# Reading a nanobody interface with an ArsR regulator, substitution by substitution

The target was an ArsR family transcriptional regulator from Methanomicrobiales: MTDKIRGDAKSYGLPPEIESSLQKSGGIDGIVSKMPDEDTIGQICTLHHVLSDQNRMKILLMLSKQQLCVCVIRTVLDIADSKLSYHLSVLKENGLIFGEQQGNWIIYSLTDKGRALLP

The starting binder was a 120-residue nanobody (VHH): QLQLVESGGGLVQAGGSLRLSCTASGRLFIMGWFRQGPGKEREFVARIGLLFGDTYYADSVKGRFTISRDNAKNTLYLQMNSLKSEDTAVYYCAALGPNDRGYLEDASSWGKGTRVTVSS

Folding the sequences together gives this model.
Amino acid sequence: MTDKIRGDAKSYGLPPEIESSLQKSGGIDGIVSKMPDEDTIGQICTLHHVLSDQNRMKILLMLSKQQLCVCVIRTVLDIADSKLSYHLSVLKENGLIFGEQQGNWIIYSLTDKGRALLP
Amino acid sequence: QLQLVESGGGLVQAGGSLRLSCTASGRLFIMGWFRQGPGKEREFVARIGLLFGDTYYADSVKGRFTISRDNAKNTLYLQMNSLKSEDTAVYYCAALGPNDRGYLEDASSWGKGTRVTVSS
């Protein structure tokens, strides 16, 4: 009978420091059980993707100083209106900014979540 | 849903100090404290951003309370000094993670609360 063992870490000759750390953390099963679920991992990835765009980062940084109307944001970024609308919608859908209607204006502000993700 | 466990509440005399703690699991961006006094609505006390350590306080506690965290223990603290009778409340820990939107007051993850009573 060849090796009937379930792939014990000792059987594979792991470096002692790694083996010791695994035992303290509950082995492979311990690592797996501490992982967030797939939906949570997906949301983390989405947030990092949202933050990776330079225009969206500029919007967030401007709003970290004060709330602004779309007109000011457009003036600073100097991008096509359709691109600005897309970026604002992505930020809003991910909960990083909040838009409030004031007459014919929409005033954007940074949320707690958006602020916590900025340097 | 994240699990949040508060501790450290109790009875203390006015002018005294108390330290609340809250342990949490999972990936979080913000943690903070709210409180609800007798017959009052729940109100914001303090929050800390977990990436950069930025802190924010309600005016009523500024200078007396300090929020902090211990990354090694995944633990949030609220050091409460110069306590007053109006600080009597149930104190709640709240956390904002990847699946939450917007503002800490709208977080889906809340502790069950720890009672603080300040006697005169």

The site centered on the target's C-terminal stretch, T111 to P119, which offered charged side chains (D112, K113, R115) beside hydrophobic ones (A116, L117, L118, P119). It also took in the helix carrying Q43, I44 and L47, and the segment from E93 to F98. Numbering is sequential along each chain and follows no antibody scheme.

All structures and outcomes here were computed rather than measured, so read every binding effect as a prediction. Each mutant was built on the baseline, meaning the best binder up to that point.

## Mutant 1: D54→Q

With D54→Q engineered in, the nanobody was predicted to be an essentially unchanged partner. Binder D54 had only grazed target R115, whereas glutamine hydrogen-bonded to the backbone of target R115 and L118. Those bonds may merely have replaced bonds to water. D54 stayed.

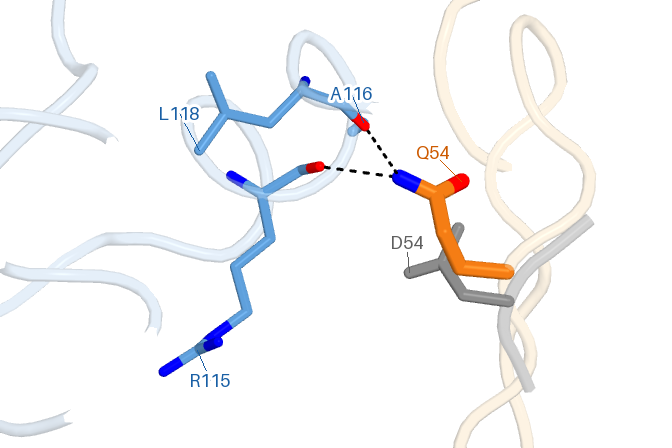
D54→Q beside target R115, A116 and L118, with the old side chain gray, the new one orange and target residues blue. In every panel, a dashed line is a polar contact in that particular model; the text goes by what most predictions agree on, which may be fewer bonds.

## Mutant 2: F52→L and Y103→G

For the F52→L, Y103→G mutant, predicted affinity fell relative to the baseline. Binder F52 had rested against target L118 and P119, and binder Y103 against target F98, T111 and D112. The mutant could not be placed reliably, so lost aromatic packing was only a plausible cause. Neither substitution was kept.

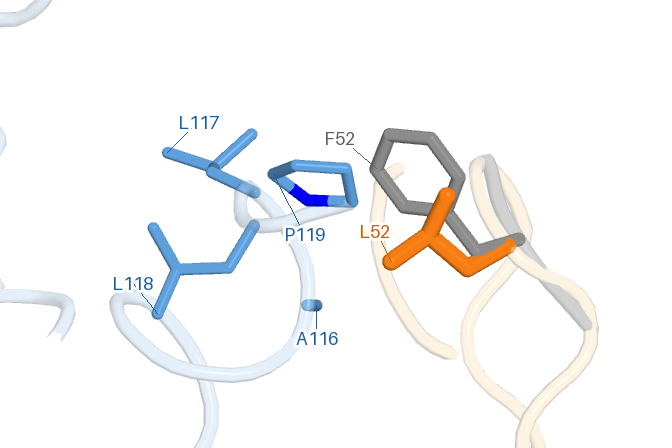
F52→L laid onto the earlier design's pose, near target A116, L117, L118 and P119.

## Mutant 3: F29→L and P98→W

F29→L and P98→W, when placed in the baseline, gave a large favorable shift in modeled binding. Binder P98 had contacted target Q43 and I44. Tryptophan kept those contacts and the backbone hydrogen bond to target K113, while also reaching target T40, L47, H48 and L117. Binder L29 stayed against target L117 and traded target L47 for K113.

Elsewhere, binder R27 moved from target I44 to P36, and binder N99 gained a hydrogen bond to target T40. The broad indole probably covered a hydrophobic patch that the smaller leucine left accessible. The pair became the new baseline.

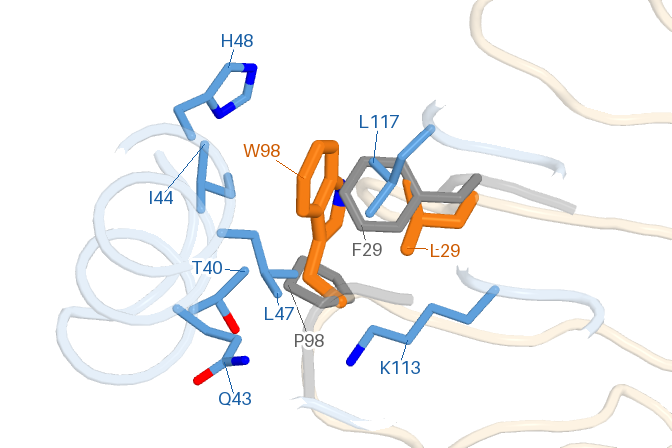
P98→W and F29→L with target T40, Q43, I44, L47, H48, K113 and L117.

## Mutant 4: F52→L

Relative to the baseline, F52→L seemed in the model to strongly disfavor complex formation. The binder's phenyl ring had spanned target L117, L118 and P119, but leucine reached only P119. Hydrophobicity alone apparently could not replace the ring's breadth, and F52 stayed.

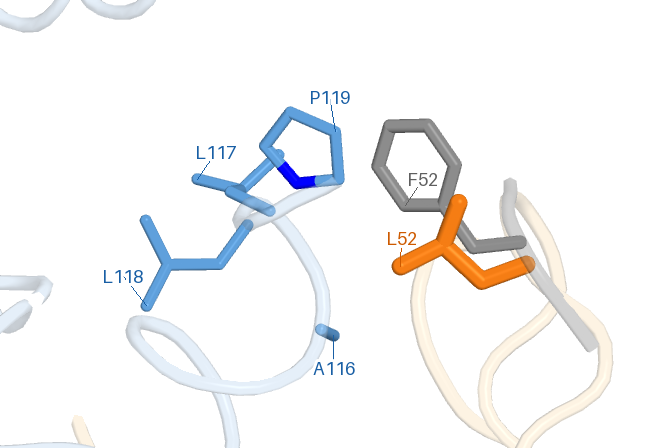
F52→L beside target A116, L117, L118 and P119.

## Mutant 5: D100→Q

In this binder, D100→Q reduced predicted binding. Both residues made the same backbone hydrogen bond to target K113, so the contacts did not explain the loss. D100 was retained.

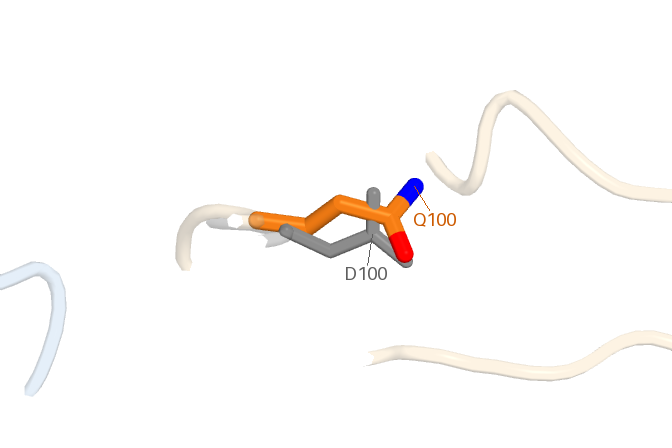
D100→Q, with no target residue close enough to be drawn.

## Mutant 6: L104→Y

Per the model, binding after L104→Y moved sharply downward. Binder L104 had hydrogen-bonded through its backbone to target D112, and the mutant yielded no trustworthy arrangement. The bulkier ring may have disturbed the loop presenting that backbone. L104 stayed.

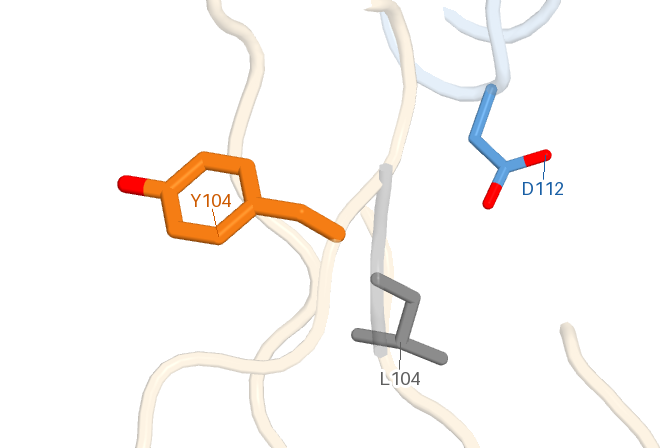
L104→Y laid onto the earlier design's pose, near target D112.

## Mutant 7: D54→Y and G102→E

With D54→Y and G102→E engineered in, the nanobody was expected to be a far looser partner. Binder D54 had hardly met target R115, while binder G102 had formed backbone-to-backbone hydrogen bonds with target D112 and K113. Such a close approach may leave no room for glutamate, but the mutant's placement was uncertain and neither substitution was tested alone. Both were dropped.

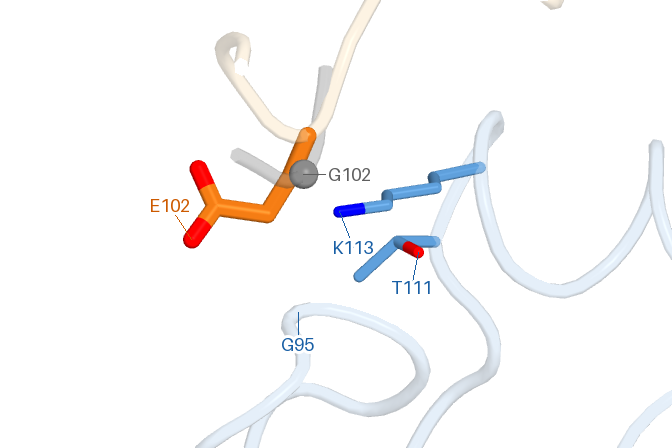
G102→E near target G95, T111 and K113.

## Mutant 8: R47→W

For the R47→W mutant, computed affinity rose relative to the baseline. Binder R47 had made a salt bridge with target D112, but also sat near the positive charge of target R115. Tryptophan lay against target D112, R115 and A116. Wider packing and relief from repulsion probably outweighed the lost salt bridge, and W47 joined the baseline.

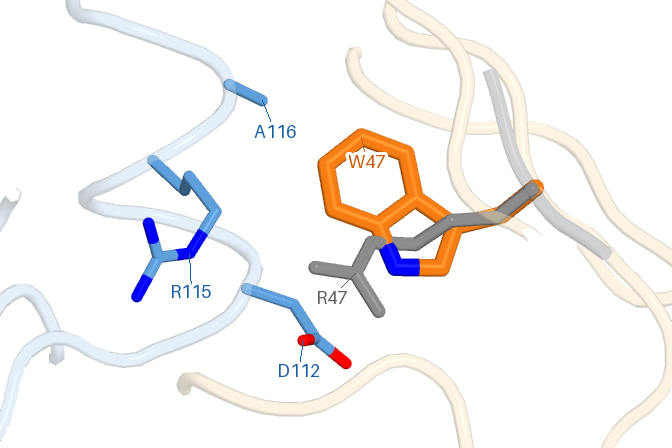
R47→W with target D112, R115 and A116.

## Mutant 9: D54→N

D54→N, when placed in the baseline, left predicted binding about where it was. Asparagine turned a glancing contact with target R115 into a hydrogen bond to its backbone. As with glutamine, the extra bonding brought no clear benefit, so D54 remained.

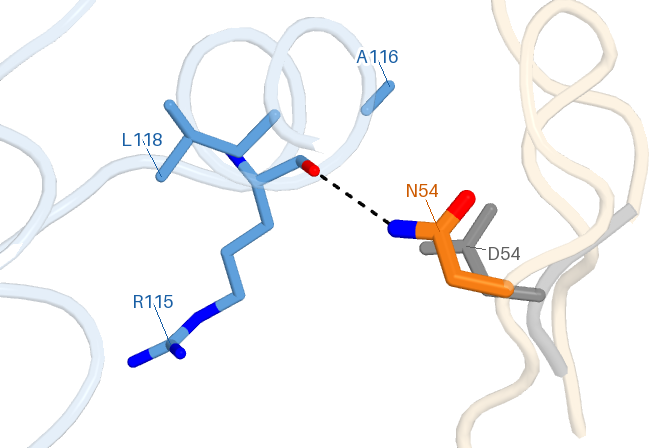
D54→N beside target R115, A116 and L118.

## Mutant 10: L29→Y

Relative to the baseline, L29→Y was predicted to heavily disfavor complex formation. Binder L29 had nestled against target K113 and L117, and no dependable pose emerged with tyrosine. Its larger ring may not have fitted there. L29 stayed.

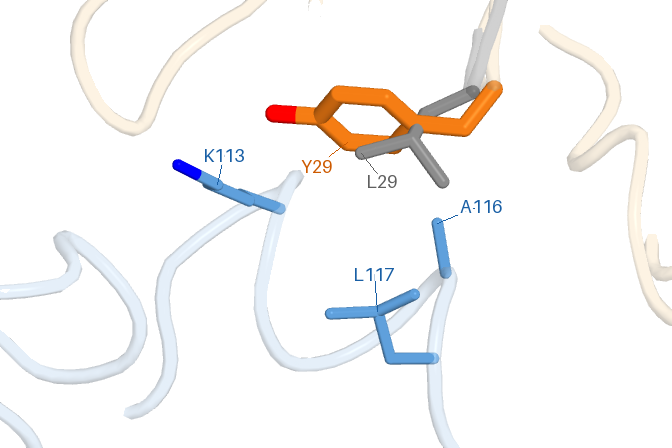
L29→Y near target K113, A116 and L117.

## Mutant 11: W47→R and N99→Y

In this binder, W47→R with N99→Y greatly reduced modeled binding. Arginine restored both the salt bridge to target D112 and the like-charge pairing with target R115, and gave up packing against R115 and A116. Binder Y99 kept asparagine's contact with target Q43, adding packing and hydrogen bonds to the backbone at target D39 and T40.

Undoing W47 probably contributed to the loss, but the tyrosine's own effect could not be separated. Neither was kept.

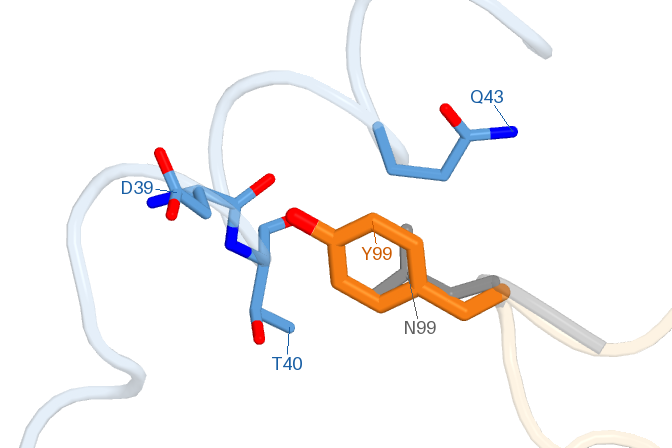
N99→Y with target D39, T40 and Q43.

## Mutant 12: F52→L

Per the model, binding after F52→L, now alongside W47, moved steeply downward. Leucine again touched target P119 but lost L117 and L118. The improvement at binder position 47 evidently had not made the ring dispensable, and F52 stayed.

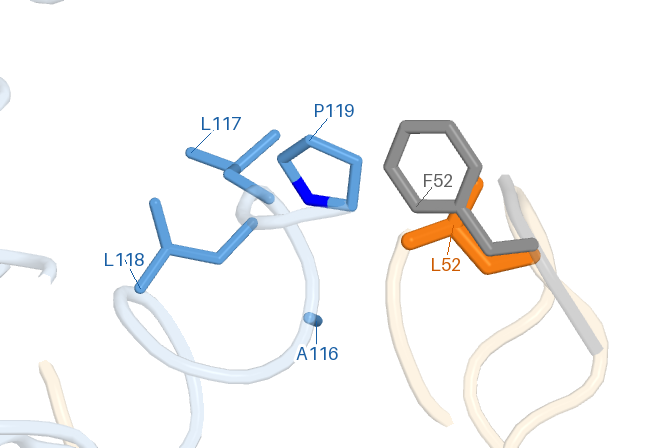
F52→L near target A116, L117, L118 and P119.

## Mutant 13: N99→D and Y103→D

With N99→D and Y103→D engineered in, the nanobody was predicted to be a looser partner. Binder D99 still contacted target Q43. Binder D103 lost the tyrosine's packing against target F98 and T111, and although it hydrogen-bonded to the backbone of target D112, it brought a negative charge near that acidic residue.

Binder G102 also exchanged its hydrogen bonds to target T111 and D112 for bonding to G95. Repulsion and lost packing were plausible causes, though neither substitution was isolated. The baseline stood.

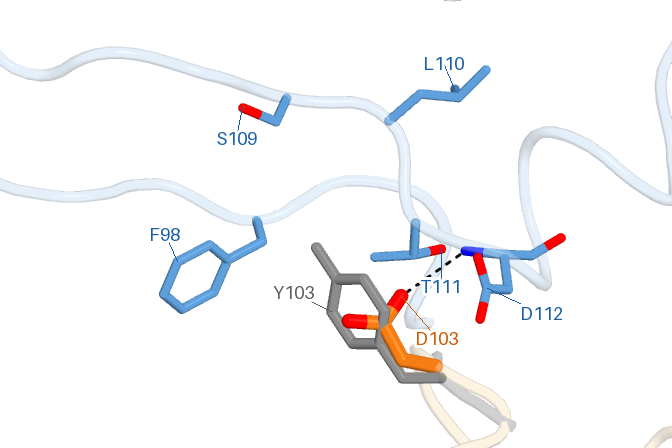
Y103→D with target F98, S109, L110, T111 and D112.

## Mutant 14: L29→F

For the L29→F mutant, predicted affinity fell far below the baseline. Phenylalanine kept target K113 and L117 and added A116, but binder W98 lost its contact with target L117. Together with the tyrosine result, this suggested that an aromatic residue at binder position 29 crowded the patch shared with W98. L29 stayed.

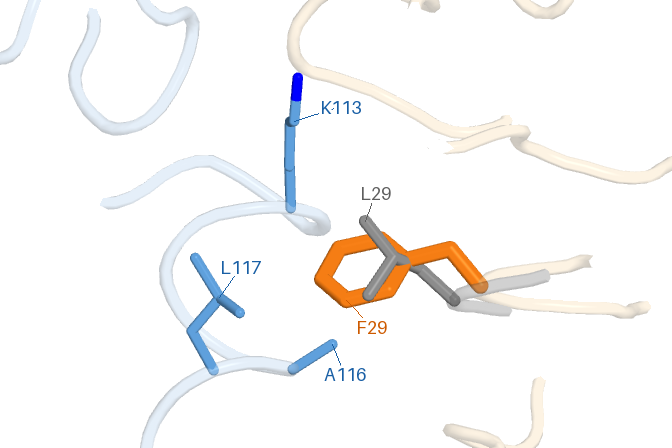
L29→F beside target K113, A116 and L117.

## Mutant 15: Y56→E and Y103→H

Y56→E and Y103→H, when placed in the baseline, gave a large unfavorable shift in computed binding. Binder Y56 had leaned on target R115, which glutamate scarcely reached despite its complementary charge. Binder H103 retained target F98 and T111, but both it and binder W47 lost packing against target D112. Either substitution could have driven the decline, and both were discarded.

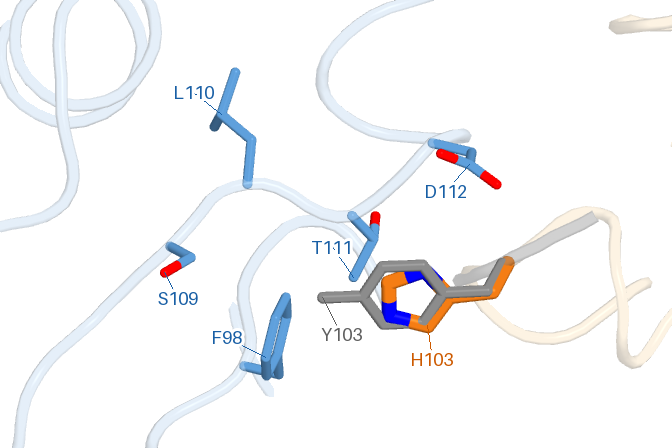
Y103→H with target F98, S109, L110, T111 and D112.

## Mutant 16: R27→Y

Relative to the baseline, R27→Y seemed in the model to favor complex formation. Both side chains contacted target P36, and binder W98 picked up packing against target T40, which the current baseline lacked. Aromatic rings often stack well on proline, which may explain the gain. Y27 was carried forward.

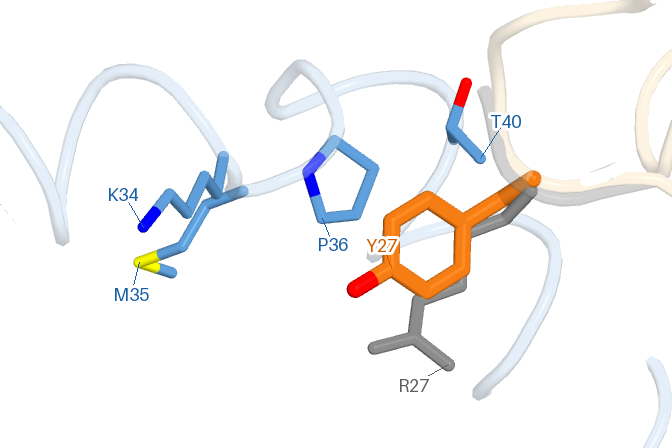
R27→Y near target K34, M35, P36 and T40.

## The final design: R27→Y, F29→L, R47→W and P98→W

Mutant 16 was the best overall, with predicted binding far better than the starting nanobody's: QLQLVESGGGLVQAGGSLRLSCTASGYLLIMGWFRQGPGKEREFVAWIGLLFGDTYYADSVKGRFTISRDNAKNTLYLQMNSLKSEDTAVYYCAALGWNDRGYLEDASSWGKGTRVTVSS

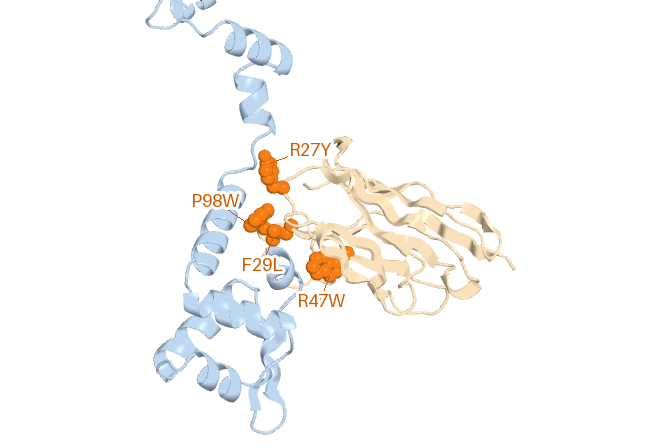
The whole final complex, with the target pale blue, the binder pale orange and side chains that differ from the start as orange spheres.

## What this target wants from a binder

The predictions favored broad aromatic surfaces: binder W98 across the target helix from T40 to H48, binder F52 over target L117 to P119, binder W47 against target D112, R115 and A116, and binder Y27 on target P36. Alongside W98, they preferred a compact leucine at binder position 29 to either aromatic tried.

They also favored keeping binder D100 and L104, whose backbones bonded to target K113 and D112, respectively. Retaining binder G102, Y56 and Y103 looked sensible too, although that evidence came only from paired substitutions.

The modeled results argued against shrinking binder F52, crowding position 29 and, more tentatively, placing like charges beside target D112 or R115. Extra hydrogen bonds from binder position 54 bought essentially nothing, while the predicted gains came with side chains that appeared to fit the surface better.